# Substitutions in a minibinder against a Nudix hydrolase domain-containing protein

The target is a Nudix hydrolase domain-containing protein.

Target sequence: MRISIVNEQDEIIGHEDRNDRNLDAIYHVSSLWITNGKGEILLARRALDKSHDPGKWGLAVAGTIEEGETYESNILKEAKEELGLKNIHPRLGTKTRSNGKWNYFTQEFLLTLPDGFNDFKIAGQEVAEVKWFEVGELKKMIKENPDMFLNGVKRRMENYDFKS

Starting binder: MSFMEKFYEAKNKSKNIDEFIEALFYLLGDAMDEMGSENGDLEAIEAKFNEVYYLYSKGEISDEEALALLLEYAEEFEEVLKRQ

Co-folded model of the target and the binder:
Amino acid sequence: MRISIVNEQDEIIGHEDRNDRNLDAIYHVSSLWITNGKGEILLARRALDKSHDPGKWGLAVAGTIEEGETYESNILKEAKEELGLKNIHPRLGTKTRSNGKWNYFTQEFLLTLPDGFNDFKIAGQEVAEVKWFEVGELKKMIKENPDMFLNGVKRRMENYDFKS
Amino acid sequence: MSFMEKFYEAKNKSKNIDEFIEALFYLLGDAMDEMGSENGDLEAIEAKFNEVYYLYSKGEISDEEALALLLEYAEEFEEVLKRQ
């Protein structure tokens, strides 16, 4: 499976085998921020047998863009594969740039689901569970047990300002 | 143009319900972006639009039922926009 490599303007300049990734290349990824009308946040817990970050809470959906995909087609594919979530029309969110061990653009998508929505079919090899978190409780949990959450969740919560 | 004026323009220009819904969701996104921050009142109504799309796309509600709900929620959305 080949993944897309981009320049600093997020323009595709090539592709690499997923197993041959290099630290000098720039990739691009999609993510899905899922909330409901009460401002609760859907998070996905990594499977407990994963070699990296087992059992930690991450963003509901994320994916690395593969050859022939757009940000939009990738996030729809990943939502279906990871959560069994189909028949959705996410809106475009913010694009950000990350530089570290890996270099990549992230295009966030936003989806607000109805209260009580639970029509998920999780991929048990990838995801142990999904859960709706109330904002205040989630912020408290992150403060008290930050190691239970991936950095993407912690950073996104710093920028989440739900007003009702 | 008000949100409801844009709604009717999109409806009139669209060849079918699928094209209209696609246009409507872009109008919703544009309106949400113009607010500059996450807005709980608008997001609550956006959730209703997403529920209609979900049910319509699954074939669980008819074209006529979907259009009626989208109109109702669009009117609600415009009222919330006016309060901002």

Every structure and binding outcome here is computed, and nothing has been measured.

## Step 1: A44Q and K58R

In the binder's helix 3, A44 grazes target G37, while K58 rests on target N87 and forms a salt bridge with D119. Predicted affinity falls sharply, and the variant cannot be placed reliably on the target. Arginine keeps the charge, so its shape or glutamine's bulk may be responsible. The starting sequence remains the working design.

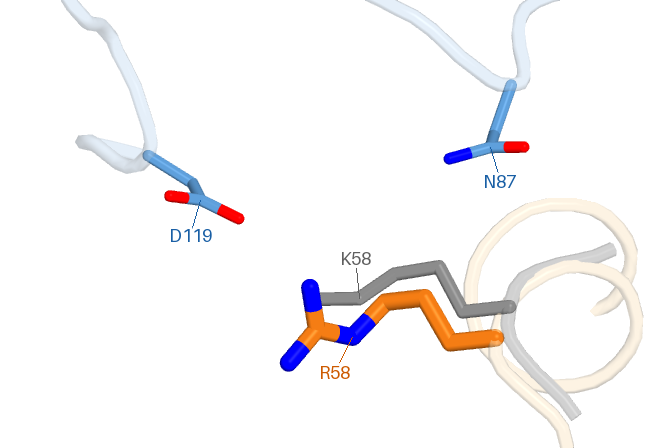
K58R overlaid on the earlier pose, with the old side chain gray, the new one orange, and target N87 and D119 blue. These views use one predicted model apiece and draw its polar contacts as dashes; the text counts only contacts that most of the models share.

## Step 2: E22V, G40Q, E43T and E46D

Binder E22, in helix 2, hydrogen-bonds to target H89, and loop residue G40 pairs backbones with target K163. In helix 3, E43 and E46 form salt bridges with target R91. Predicted affinity falls steeply, leaving no dependable pose. Removing or shortening the acidic side chains around H89 and R91 could explain this.

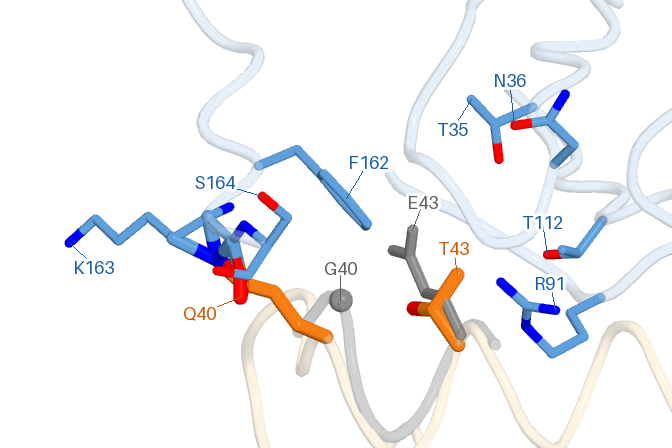
G40Q and E43T near target R91, F162 and K163.

## Step 3: E46D and Y53F

Besides pairing with R91, binder E46 hydrogen-bonds to target T112. Further along helix 3, Y53 lies against target N87, I88 and H89. The result is a large fall in predicted affinity and an uncertain placement. Aspartate may be too short to reach both partners, although the missing tyrosine hydroxyl could also matter.

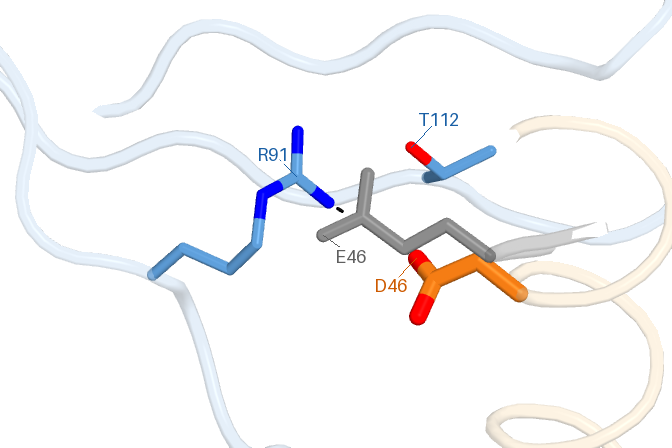
E46D beside target R91 and T112.

## Step 4: D33A, E43M, A47S and N50I

Binder D33, in helix 2, brushes target R91 and L92, and E43 pairs with R91. In helix 3, A47 sits against target T112, whose backbone hydrogen-bonds to N50. Predicted affinity falls a long way. M43 now meets target F162, I50 meets T112 and P114, and S47 makes only glancing contact. Binder E22 and Y53 lose interactions with H89, suggesting that the disturbance spreads along the interface.

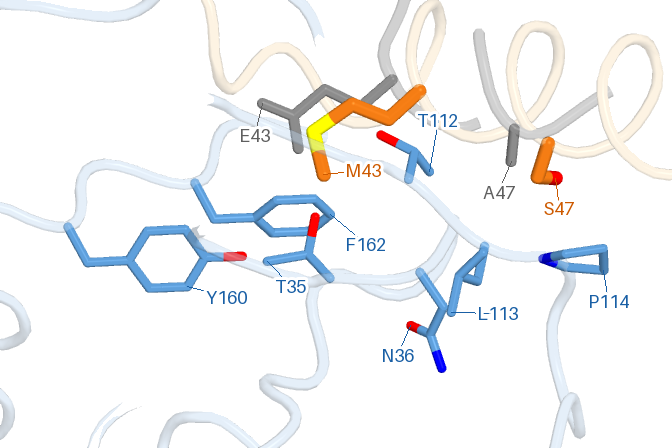
E43M and A47S near target T112, P114 and F162.

## Step 5: E22H, E38R, E46H and A47E

The binder's loop residue E38 forms a salt bridge with target R156 and contacts Y160 and the D161 backbone. E22, E46 and A47 meet target H89, R91 and T112, respectively. Predicted affinity falls heavily, and no credible complex emerges. A likely reason is that both target arginines lose an acidic partner, with R156 now facing a like charge.

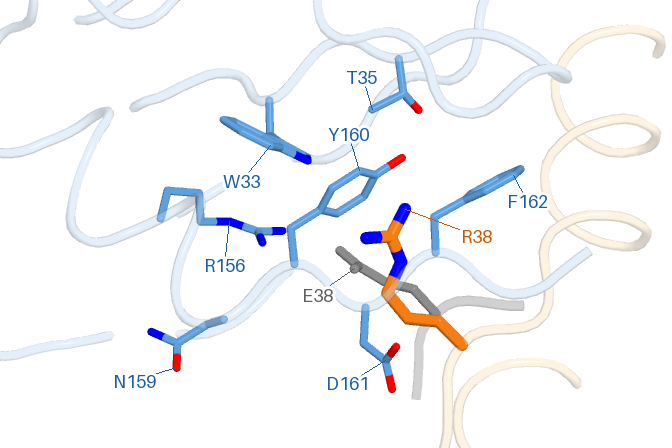
E38R overlaid on the earlier pose, near target R156, Y160 and D161.

## Step 6: S57H

S57, late in binder helix 3, lies against target N87. This substitution alone makes predicted affinity fall sharply. The imidazole ring may be too large for the space, but there is no trustworthy pose in which to check.

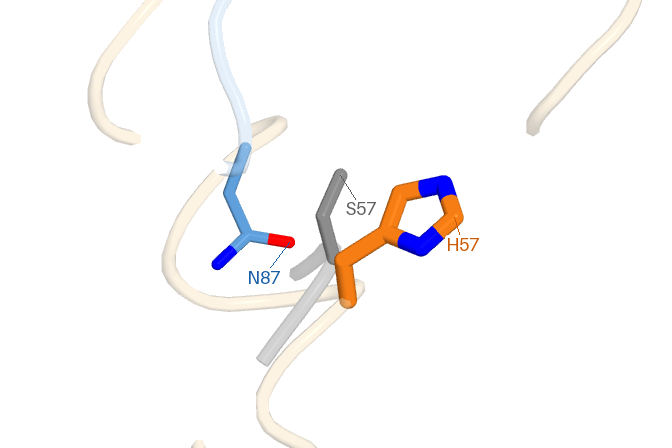
S57H overlaid on the earlier pose, beside target N87.

## Step 7: A44P

Binder A44, near the start of helix 3, only skims target G37. Predicted affinity rises strongly, and this variant becomes the working design. P44 settles against G37, and binder loop residue S37 gains a hydrogen bond to target R91. Proline is often tolerated in a helix's first turn, where its rigidity may steady the preceding loop.

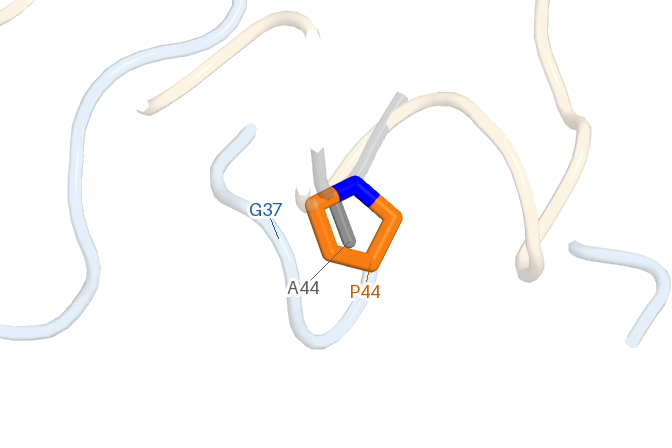
A44P beside target G37.

## Step 8: A47S

The methyl group of binder A47 lies by target T112. With serine there, predicted affinity falls steeply and the binding mode becomes uncertain. Burying a hydroxyl is costly unless it finds a partner, which it may fail to do in this version of the binder.

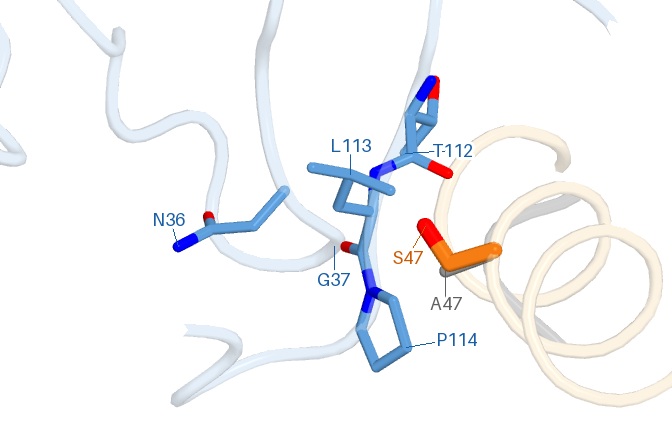
A47S overlaid on the earlier pose, near target G37, T112, L113 and P114.

## Step 9: S37L

Binder S37 hydrogen-bonds to target R91. Predicted affinity holds roughly level. L37 bonds to R91 through its backbone, which may make the serine hydroxyl dispensable. The working design keeps serine.

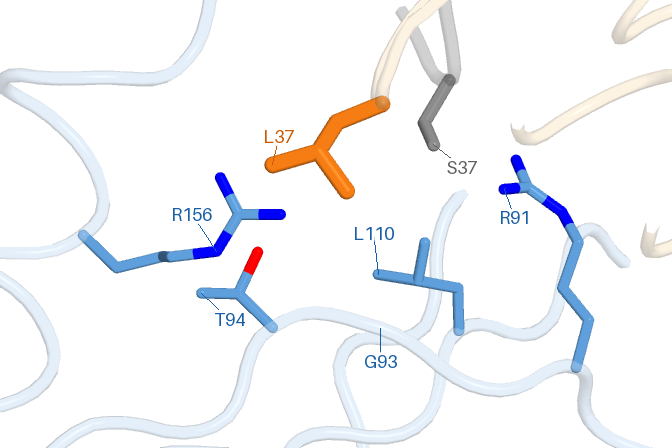
S37L near target R91, L110 and R156.

## Step 10: G29S and E43I

G29, in binder helix 2, scarcely reaches target R91, and E43 by now lies against target F162. Predicted affinity rises, and both substitutions are carried forward. S29 presses against R91, while I43 contacts target G37 as well as F162. Either could supply the gain: serine adds contact, and isoleucine suits an aromatic neighbor.

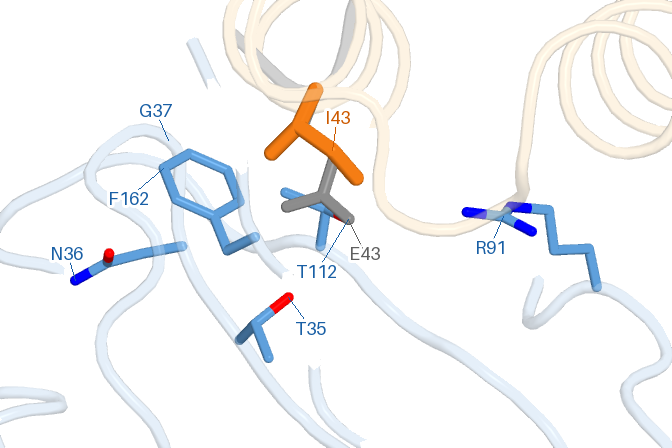
E43I near target G37, R91 and F162.

## Step 11: E38H and D41T

In the binder loop, E38 still engages target R156, Y160 and D161, while D41 grazes target K163 and S164. A large fall in predicted affinity follows. Neither new residue keeps a stable contact, and binder S29 and S37 let go of R91. Losing the R156 salt bridge plausibly loosens the whole loop.

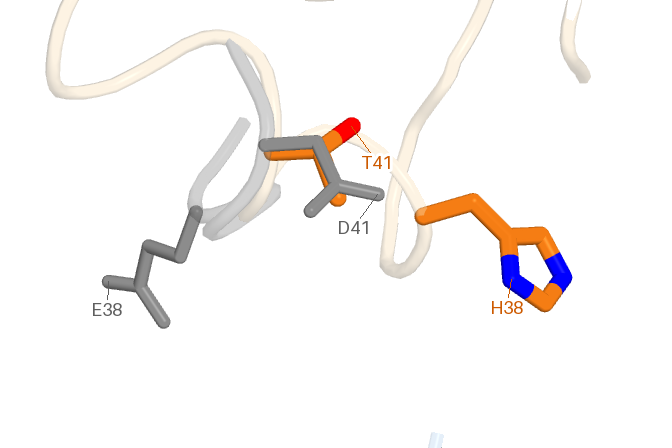
E38H and D41T, with the old binder overlaid on the new pose and no target residue close enough to draw.

## Step 12: S37V, E51R, Y54A and K58R

Binder S37 bonds to target R91. In helix 3, E51 touches target P114, Y54 and K58 both engage target N87 and D119, and Y54 also covers F117. Predicted affinity falls greatly. The binder shifts, with R51 reaching target E158 and F162 and the other new residues making no lasting contact. Removing the tyrosine ring may help release the original site.

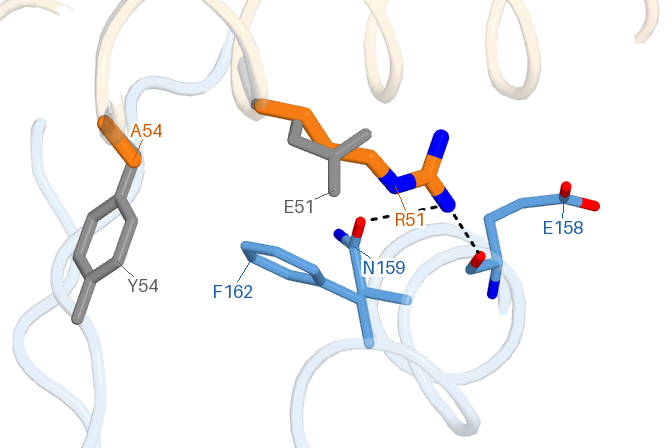
Y54A and E51R, with the old binder overlaid on the new pose and target E158, N159 and F162 drawn.

## Step 13: E38D, A47R, E51M and K58S

Binder E38 and K58 form salt bridges with target R156 and D119. E51 touches target P114, and A47 skims G37 and T112 through P114. Predicted affinity falls far, with no reliable pose. Both bridges are at risk, and arginine probably crowds position 47.

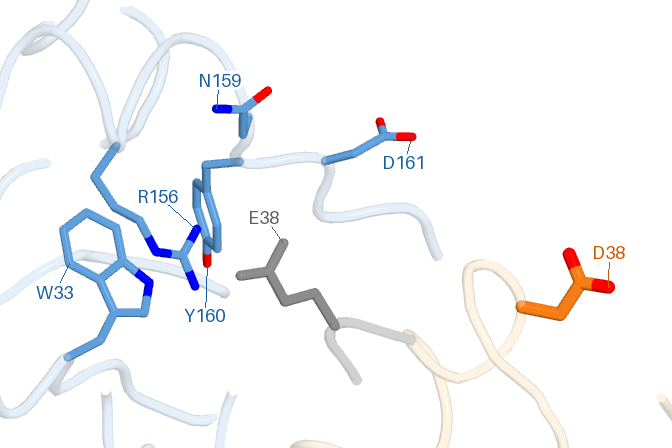
E38D overlaid on the earlier pose, near target W33, R156 and Y160.

## Step 14: G40S and Y54H

Binder G40 bonds to the backbone of target K163, and Y54 spans target N87, F117 and D119. Predicted affinity falls. S40 contacts F162 and K163, and H54 retains F117 and the hydrogen bond to D119. However, H54 and K58 no longer reach N87, and Y53 leaves H89, so thinner packing there may outweigh the gains.

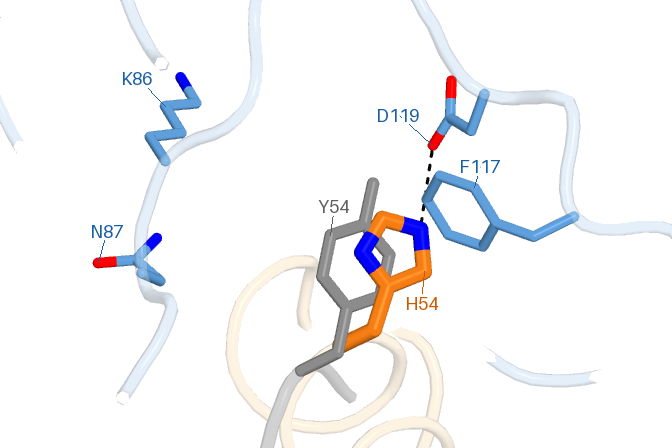
Y54H near target N87, F117 and D119.

## Step 15: E22D, M32F, A47S and N50A

In binder helix 2, E22 meets target H89 and M32 meets R91. A47 sits loosely near target T112, and N50 bonds to that residue's backbone. Predicted affinity rises, and all four substitutions join the working design.

D22 keeps the H89 hydrogen bond, and F32 lies against R91. S47 bonds to the backbones of target G37, L113 and D115, while A50 nestles against L113 and P114. A47S was unfavorable alone and in the set containing N50I, so the smaller A50 may let serine reach its partners, though no variant isolates this pairing.

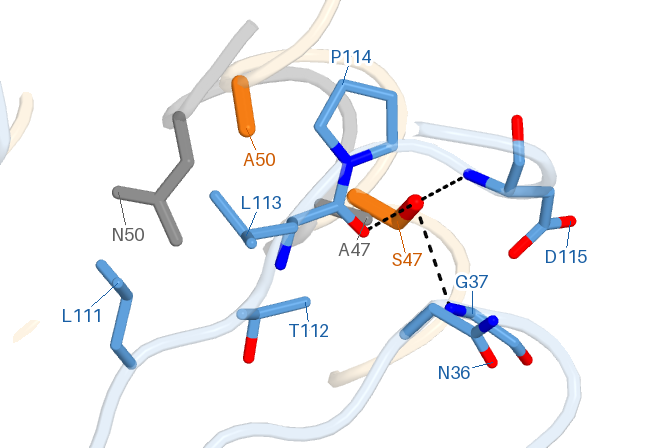
A47S and N50A near target G37, L113, P114 and D115.

## Step 16: F25Y, E38S, A50M and Y54F

F25, in binder helix 2, rests on target H89. E38 pairs with target R156, A50 touches L113 and P114, and Y54 bonds to D119. Predicted affinity falls sharply. Y25, M50 and F54 all contact the target, but the R156 bridge and the tyrosine's bond to D119 are gone. Nonpolar contact apparently cannot make up for them.

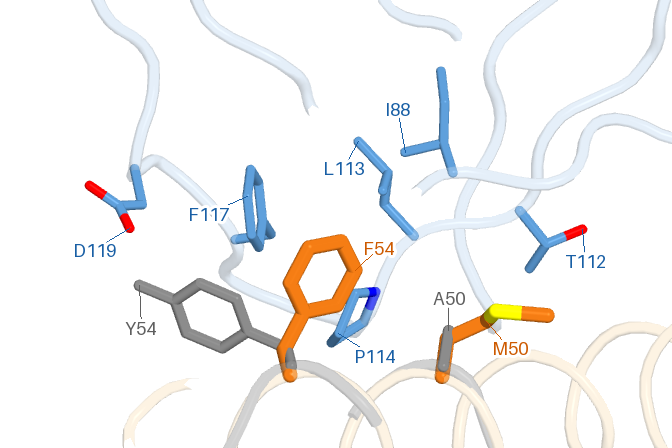
Y54F and A50M near target L113, P114, F117 and D119.

## Step 17: F32W and I43Y

Binder F32 lies on target R91, and I43 on target F162. Enlarging both brings a steep fall in predicted affinity. W32 stays on R91 and Y43 spreads over target T35, G37, Y160 and F162, yet binder S37 loses its bond to R91 and K58 its bridge to D119. The extra bulk may pry these contacts apart.

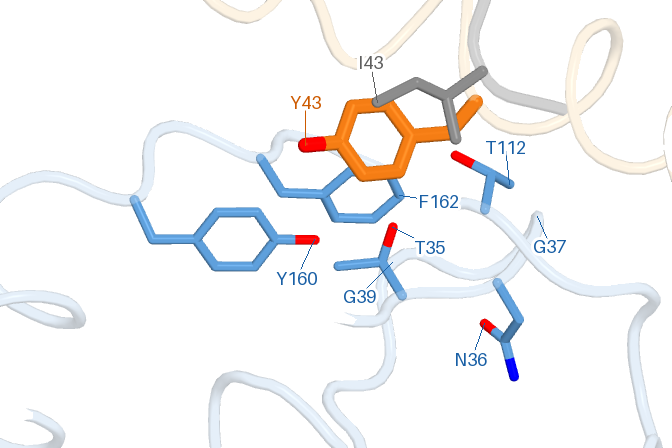
I43Y near target T35, G37, Y160 and F162.

## The final design

The best design comes from step 15 and carries E22D, G29S, M32F, E43I, A44P, A47S and N50A. Its complex is confidently modelled, with predicted affinity far above that of the starting binder.

Final binder: MSFMEKFYEAKNKSKNIDEFIDALFYLLSDAFDEMGSENGDLIPIESKFAEVYYLYSKGEISDEEALALLLEYAEEFEEVLKRQ

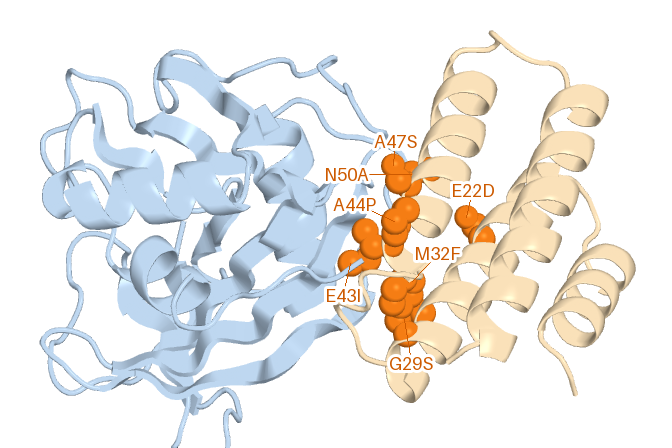
The final complex, with the target pale blue, the binder pale orange and the substituted side chains as orange spheres.

## What the target wants

The predictions favor charged partners for the target's charges: binder E38 for R156, E46 for R91, and K58 for D119, supported by the hydrogen-bonding Y54. Binder F25, Y53 and an acid at 22 meet target H89, while S29, F32 and the backbone at 37 surround R91. Most of these positions were changed only in combination, so their individual roles are inferred.

Early in helix 3, the predictions favor proline at 44, the only gain traced to a single substitution. They also favor a compact hydrophobic residue at 43 and small residues at 47 and 50, with serine at 47 faring well only in the set that includes A50. They argue against removing or shortening the glutamates at 38 and 46, replacing Y54, and adding bulk at 43, 47, 50 or 57.